The target was a dihydrofolate reductase from Actinomycetes. Its site was a cleft formed from loops, helices and strands, with aromatic and aliphatic side chains, exposed backbone groups and a few charges along its surface.

Target sequence: MRKLVYYIASTLDGYIAGPDGADPTGPGGFWPIPEDYLAHIVAEYPETLPAPARAALSVTGESKRFDTVIEGRRTYEIGLKADVTDAYPHLRHLVVTRTLSESPDPAVELVPGDPVAKVRELKREDGGNGKDIWLIGGGELAGALYGEIDELIIKLSPLTVGNGIPLFSPRAAFDPRRWGLTGHTVLGSGAAFLTYARSSNEQGPADRGRTGPVTPAPAPPS

The starting binder was a three-helix miniprotein of 63 residues: MLSYKERTQPLVDLLAKVEDEESRAFKAYIEKEVAKAGDDQAKLEALLKEVVIFFIFIFNNRP

Computed backbone of the complex, before any changes:
């Protein structure tokens, strides 16, 4: 089955953006983004570059990890303000929203209902090239999909902010989950790309039954 | 072969459309640094990467 992968930048103290979602990069900001960080993205995650950035860098490499991207409405709306209706035309692009009744772009698929049900459907589908589903964010959608995330790829920056938009929005229920470190790249700048897989170490016999296929997970006929 | 301006101007124009304070401040910063860099291609290439990183963050790390 395909994986849902939360691939996102974070501070050491677990924030993806400043308060109100402000973008802190650049010389008036607080979030340093060194050259080796960008070089690593271009080399290993070229499909995660928005189309205008790909053009500016002349990135032509094939997608390596993802063939599908899913994001929340607020994340999508920043692109709309700039008249960028599909920043990822090289990916299957889904937007979770109840407030947009029609897609601004025919290449962008709206998900007006339950994102959990949609993600489970996508995980069972063959994407044609065996690649995974990129969850952009933000924290509310990541919170809603908390039980469905199979991997975390954290682009860890060497700073703390003390407050901001967290990796996961607060949930009604306390739900600790364990993750195994499966990969890391530590850059000379002090940034790190860390890959965690959801732990298969289950507690008790009432394992949630959602930790993967049990038996006859046959491929669809076509 | 595209110049620095040809590569960055589309991004800068998109940032101007976002119309938030951070994008406006970033655009002003980049314009000032480009003027200071003149024909220094190494500085201009570094500025291109700053523009791209700012753009990536806006699209990939918002709530």
């Amino acid at each position: 089955m395909r994986k849902l992968v939360y691939y996102i930048a974070s501070t050491l103290d677990g924030y993806i953006a400043g308060p109100d979602g402000a973008d802190p990069t650049g010389p008036g900001g607080f979030w340093p983004i060194p050259e080796d960080y960008l070089a690593h993205i271009v080399a290993e995650y070229p499909e995660t570059l928005p189309a205008p950035a790909r053009a500016a860098l002349s990135v032509t490499g094939e997608s390596k990890r993802f063939d599908t991207v899913i994001e929340g409405r607020r994340t999508y709306e920043i692109g709309l303000k700039a008249d960028v209706t599909d920043a990822y035309p090289h990916l299957r692009h889904l937007v979770v929203t109840r407030t947009l009744s029609e897609s601004p772009d025919p290449a962008v698929e709206l998900v007006p209902g339950d994102p959990v049900a949609k993600v489970r459907e996508l995980k069972r589908e063959d994407g044609g090239n065996g690649k995974d589903i990129w969850l952009i964010g933000g924290g509310e959608l990541a919170g809603a999909l908390y039980g469905e995330i199979d991997e975390l790829i954290i682009k860890l920056s060497p700073l703390t902010v003390g407050n901001g938009i967290p990796l996961f929005s607060p949930r009604a229920a306390f739900d600790p989950r364990r993750w195994g470190l499966t990969g890391h790249t530590v850059l000379g700048s002090g940034a790190a790309f860390l890959t965690y897989a959801r732990s298969s170490n289950e507690q008790g016999p009432a394992d949630r039954g959602r930790t993967g296929p049990v038996t006859p997970a046959p491929a669809p006929p076509s | 072969m595209l110049s620095y301006k040809e590569r960055t101007q589309p991004l800068v124009d998109l940032l101007a459309k976002v119309e938030d304070e951070e994008s406006r401040a970033f655009k002003a910063y980049i314009e000032k640094e480009v003027a200071k860099a003149g024909d220094d291609q190494a500085k201009l290439e570094a500025l291109l990467k700053e523009v791209v990183i700012f753009f990536i963050f806006i699209f990939n790390n918002r709530p």

The binder's third helix and short tail made most of the contacts, while the first two helices touched the surrounding surface. All structures and binding effects were computed with a model, and none was measured. Each variant was compared with the reference, meaning the best design up to that point.

## Variant 1: F26M

F26M, in the second helix, gave a large predicted gain and was carried forward. Phenylalanine had rested against target G26 and P27, whereas methionine touched only P27. Elsewhere, binder V18 reached target K81 and binder I53 reached target T25. A flexible side chain in place of the rigid ring may have let the helices settle more closely against the target.

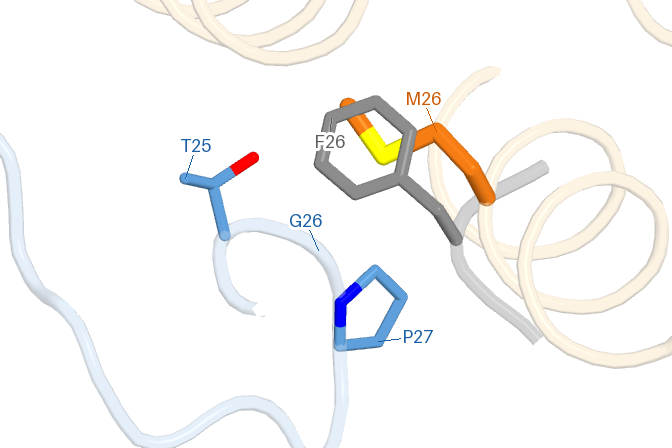
F26M beside target T25, G26 and P27, with the old side chain gray, the new one orange and target residues blue. In every panel, a dashed line is a polar contact in that particular model; a bond that most other predictions lack is treated as absent in the text.

## Variant 2: E22I

E22I was computed to be strongly unfavorable. This second-helix position exchanged contact with target A22 for contact with D23, a small shift that hardly explains the loss. Possibly a branched hydrocarbon was a poor neighbor for the loop's acidic side chain and polar backbone.

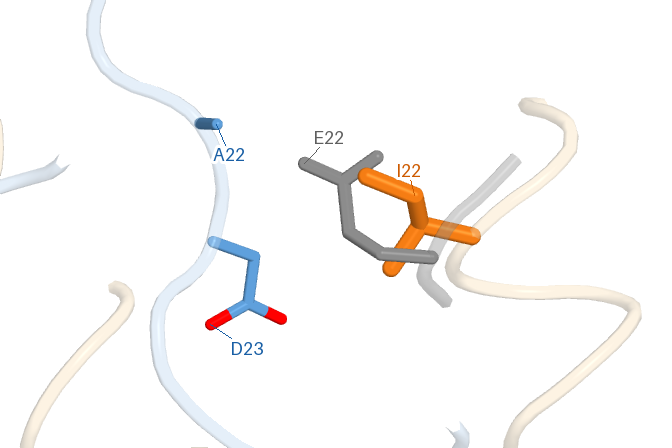
E22I next to target A22 and D23.

## Variant 3: L14P and F57V

Together, L14P and F57V were predicted to be severely damaging, and the binder could no longer be placed reliably. Binder L14 had lain against target P52, A82 and V84, while binder F57 had nestled among target A9, P24, T25, W31 and I33. Proline could have disrupted the first helix, and valine could have left the aromatic pocket underfilled. Either might have sufficed.

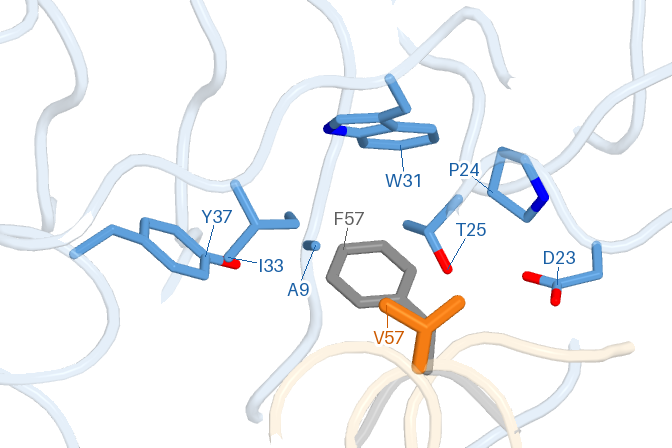
F57V among target A9, P24, T25, W31 and I33.

## Variant 4: M26L and K49F

Pairing M26L with K49F produced a predicted loss. Leucine still touched target P27. In the third helix, phenylalanine kept the lysine's contacts with target E35 and L38 but could not form its salt bridge to E35. A new hydrogen bond from the backbone of binder F59 to target Y88 did not compensate, and the cost could not be assigned to either edit.

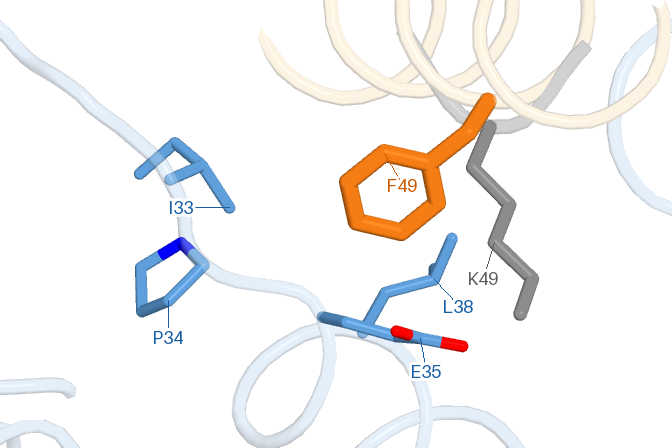
K49F near target I33, P34, E35 and L38.

## Variant 5: I53H and I56V

The third-helix edits I53H and I56V were computed to be unfavorable. Histidine retained target I33 and reached Y37 but gave up T25 and L38. Valine only grazed target L49, which isoleucine had contacted steadily, and binder F57 lost target A9 and I33. Making one side chain more polar and another shorter probably loosened this hydrophobic cluster.

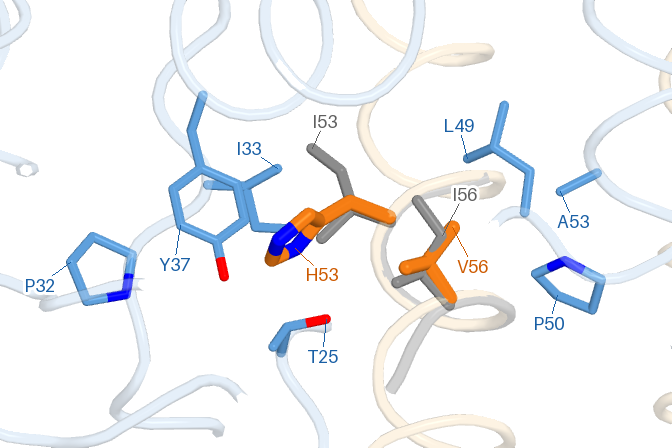
I53H and I56V with target T25, I33, Y37, L49 and P50.

## Variant 6: N60L

A large predicted loss followed N60L. At the end of the third helix, asparagine had hydrogen-bonded to target Y88 and the backbone of T48 while lying against W134. Leucine, similar in size but lacking the amide, merely brushed target Y88 and I136. The position evidently depended on satisfying polar partners.

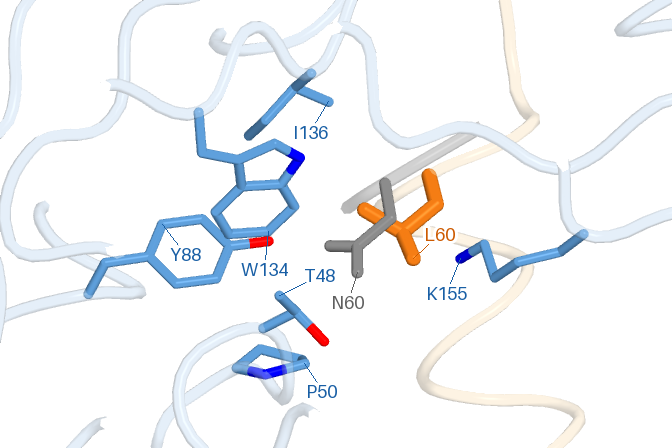
N60L among target T48, Y88, W134 and I136.

## Variant 7: I58A

I58A, in the third helix, was predicted to be advantageous and entered the reference. Both residues hydrogen-bonded to target D23 through their backbone, so that interaction survived the truncation. The only new feature, binder E22 approaching the like-charged target D23, did not explain the gain. Alanine's smaller bulk or greater helix propensity may have helped.

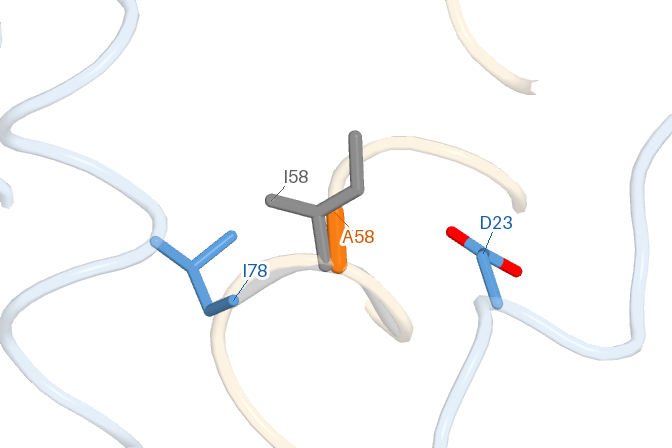
I58A beside target D23 and I78.

## Variant 8: Y29F

Y29F was computed to be neutral, and the reference stood. Either ring lay against target P27 from the second helix, suggesting that the tyrosine hydroxyl added little to this aromatic–proline contact.

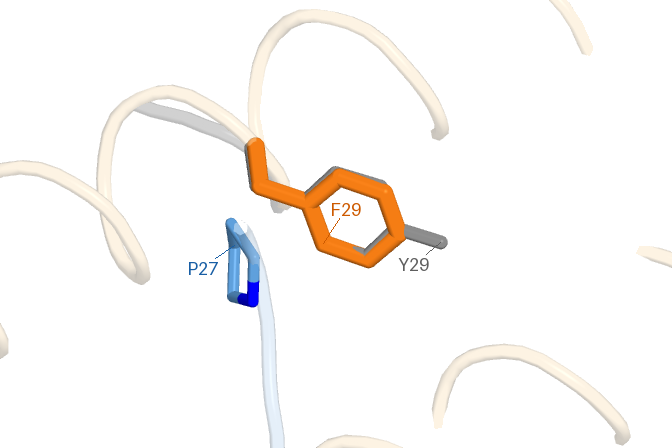
Y29F next to target P27.

## Variant 9: M1G and F55V

M1G with F55V brought a predicted gain, and both were retained. The binder's first residue made no lasting contact in either form. In the third helix, phenylalanine had only skimmed target P50 and P52, and valine skimmed P50.

The clearer changes lay elsewhere. Binder K17 formed a salt bridge with target D83, and binder E22 settled against target A22 and D23 without the close approach of like charges, although the first helix lost contacts with target V84 and K81. Removing an underused ring may have allowed this adjustment, but neither edit was tested alone.

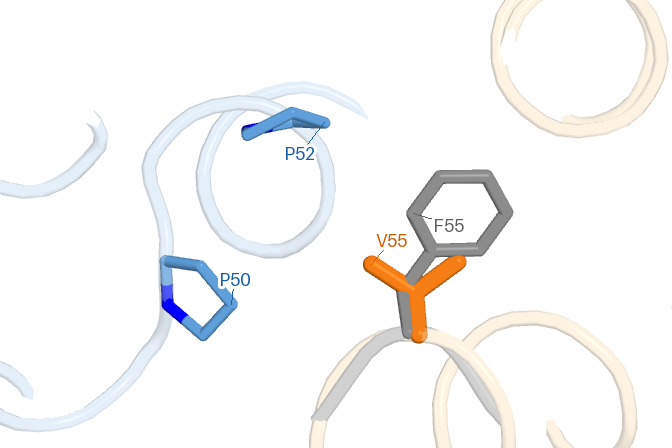
F55V near target P50 and P52.

## Variant 10: E22F and P63A

The combination of E22F and P63A was predicted to be damaging. Phenylalanine kept target A22 but lost D23, including the glutamate's hydrogen bond to its backbone. At the binder's terminus, alanine gave up target G21, I165 and a hydrogen bond to T75, while gaining a backbone bond to G139. Losses at either position could have been responsible.

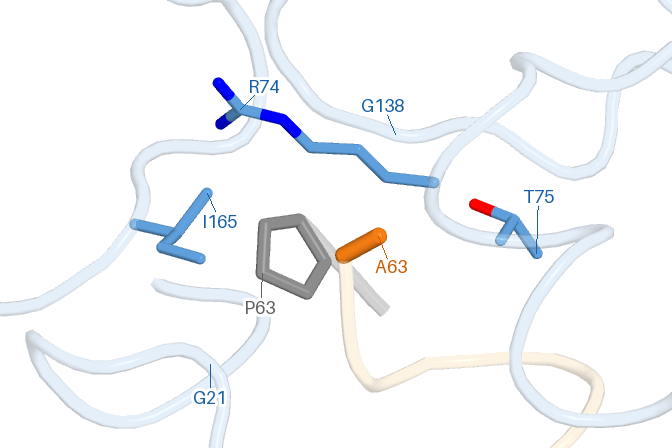
P63A among target G21, R74, T75 and I165.

## Variant 11: A58I and P63R

A58I and P63R were jointly computed to be unfavorable. The restored isoleucine added contact with target I78. Arginine made backbone hydrogen bonds with target G138 and G139, but abandoned the proline's contacts with G21, T75 and I165 and put a positive charge beside R74. Repulsion plausibly contributed, as did reversing the earlier truncation.

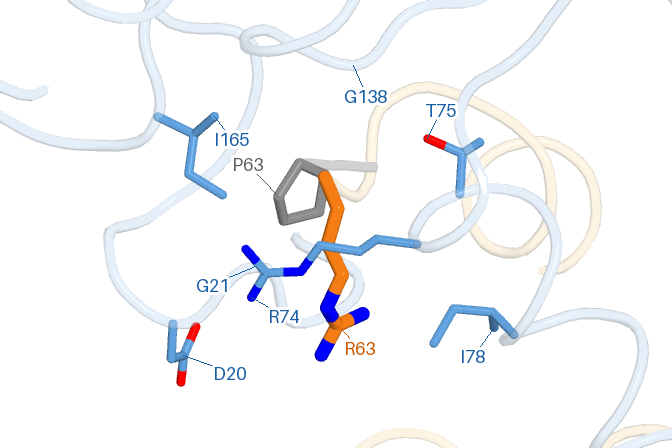
P63R with target G21, R74, T75, G138 and I165.

## Variant 12: E22S and N60Q

E22S with N60Q led to a predicted loss. Serine still hydrogen-bonded to target D23, and glutamine preserved the asparagine's partners while adding target I136. However, binder A58 lost its bond to target D23, binder N61 lost packing against target A9, and binder D20 approached the like-charged target D23. Changing the length of these polar side chains may have kept local bonds at the expense of neighboring ones.

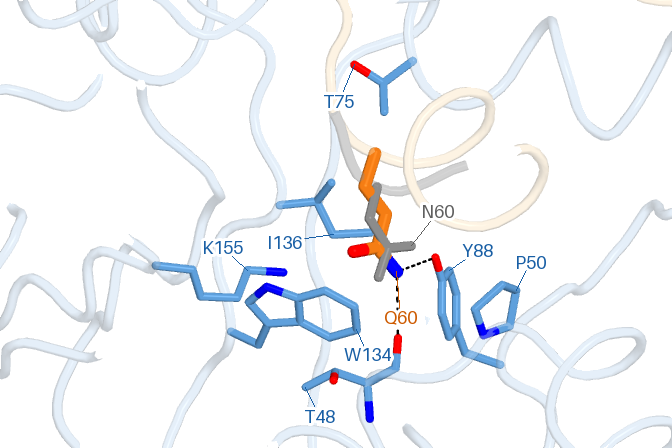
N60Q among target T48, Y88, W134 and I136.

## Variant 13: K49Y

K49Y was predicted to be tolerated, with no advantage, and was not kept. Tyrosine retained target E35 and L38 and added L57, perhaps offsetting the lost salt bridge. That bridge thus appeared replaceable, which hinted that M26L had contributed to the loss in variant 4.

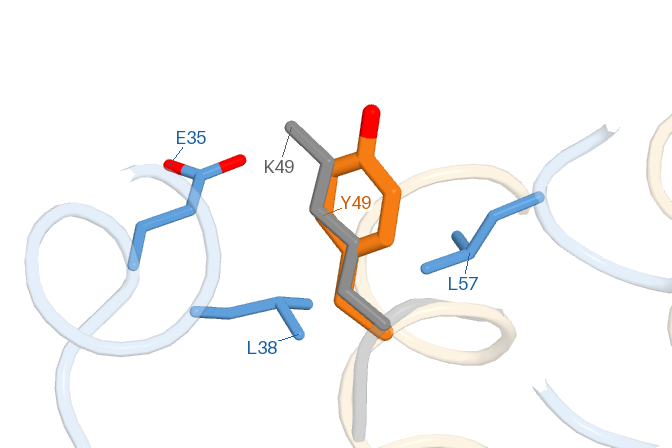
K49Y beside target E35, L38 and L57.

## Variant 14: F54Y

The third-helix edit F54Y was computed to be unfavorable. Both rings touched target D23 and G26, so the local contacts offered no explanation. Elsewhere, despite some added packing, binder K17 lost its salt bridge to target D83 and binder R62 lost target T75. Accommodating the hydroxyl may have shifted the binder.

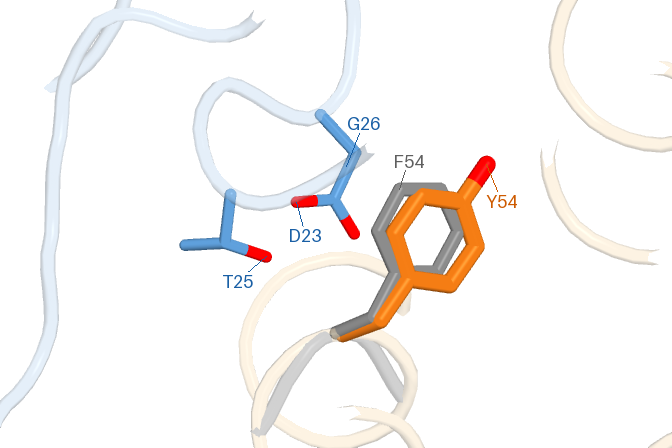
F54Y near target D23, T25 and G26.

## Variant 15: K17L

K17L, in the first helix, resulted in a predicted loss. Leucine maintained contact with target A82 but could not pair with D83. Unlike the tyrosine at binder position 49, it gained no new partner in exchange, which may explain why removing this salt bridge was costly.

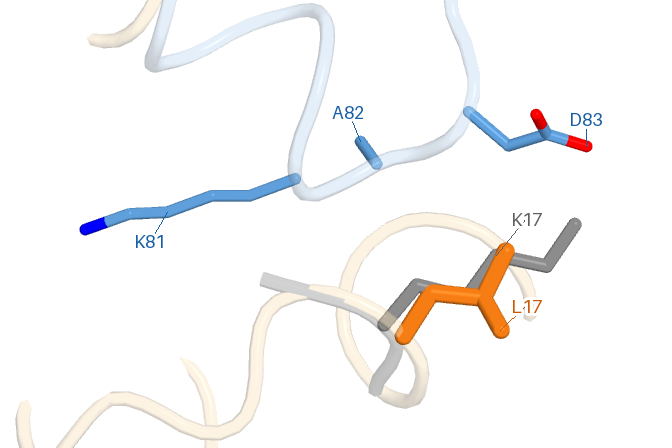
K17L beside target K81, A82 and D83.

## Variant 16: V18W and A25K

V18W and A25K left predicted binding about the same and were not adopted. From the first helix, tryptophan kept target I78 and A82, added K81 and hydrogen-bonded to the I78 backbone. Binder position 25 scarcely reached target P27 with either side chain. Meanwhile binder E22 lost its hold on target D23, possibly cancelling the value of the added contacts.

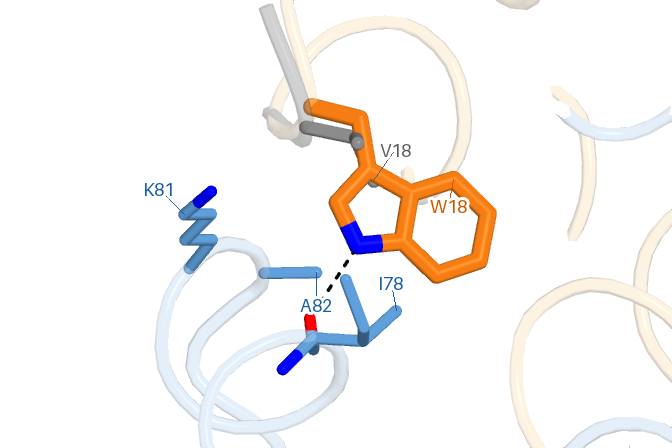
V18W with target I78, K81 and A82.

## Variant 17: V52Y

V52Y was predicted to be highly damaging. Valine had fitted against target L38 and L57 from the third helix. Tyrosine kept both and reached target A56, bonding to its backbone, but binder R7 lost that same residue and binder E22 lost packing against target D23. Despite its extra contacts, the ring was probably too large for the space.

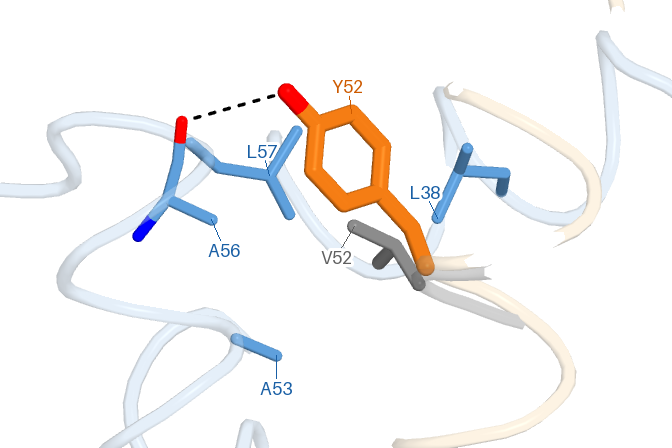
V52Y among target L38, A53, A56 and L57.

## The final design and the target's preferences

Variant 9 was the best design overall. It carried M1G, F26M, F55V and I58A, with a confidently modelled interface and a large predicted gain over the start.

Final sequence: GLSYKERTQPLVDLLAKVEDEESRAMKAYIEKEVAKAGDDQAKLEALLKEVVIFVIFAFNNRP

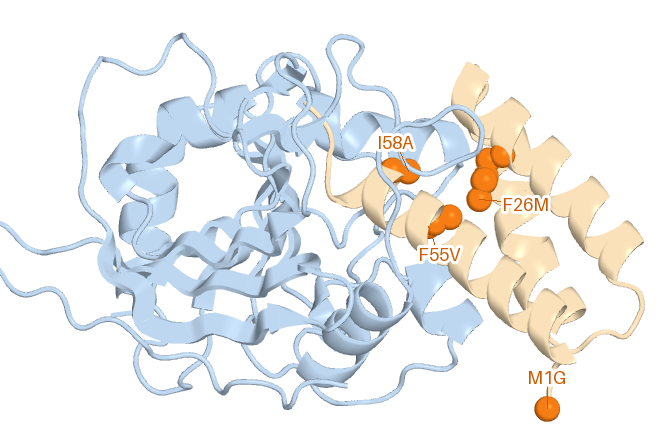
The whole final complex, with the target pale blue, the binder pale orange and side chains that differ from the start as orange spheres.

The predictions favored a third helix with closely fitted hydrophobic side chains, followed by a polar anchor. Binder position 52 was best kept compact and position 54 as phenylalanine, while N60 supplied an amide for target T48 and Y88. Isoleucines at binder positions 53 and 56, an aromatic ring at 57 and proline at 63 were also favored, although that evidence came from paired edits. Binder F59 and N61 made extensive contacts but were never varied.

Around this core, the predictions preferred a binder with flexible methionine at 26, alanine at 58, glutamate at 22 and lysine at 17 opposite target D83. Valine at binder position 55 was favored in company with glycine at 1, while position 29 accepted phenylalanine and 49 accepted tyrosine. The results argued against hydrophobic replacements at binder positions 17, 22 and 60 and a bulky ring at 52, and less directly against proline within the first helix or a positive charge beside target R74. Across the series, added contacts alone were a poor guide to predicted binding, and every retained edit made a side chain smaller.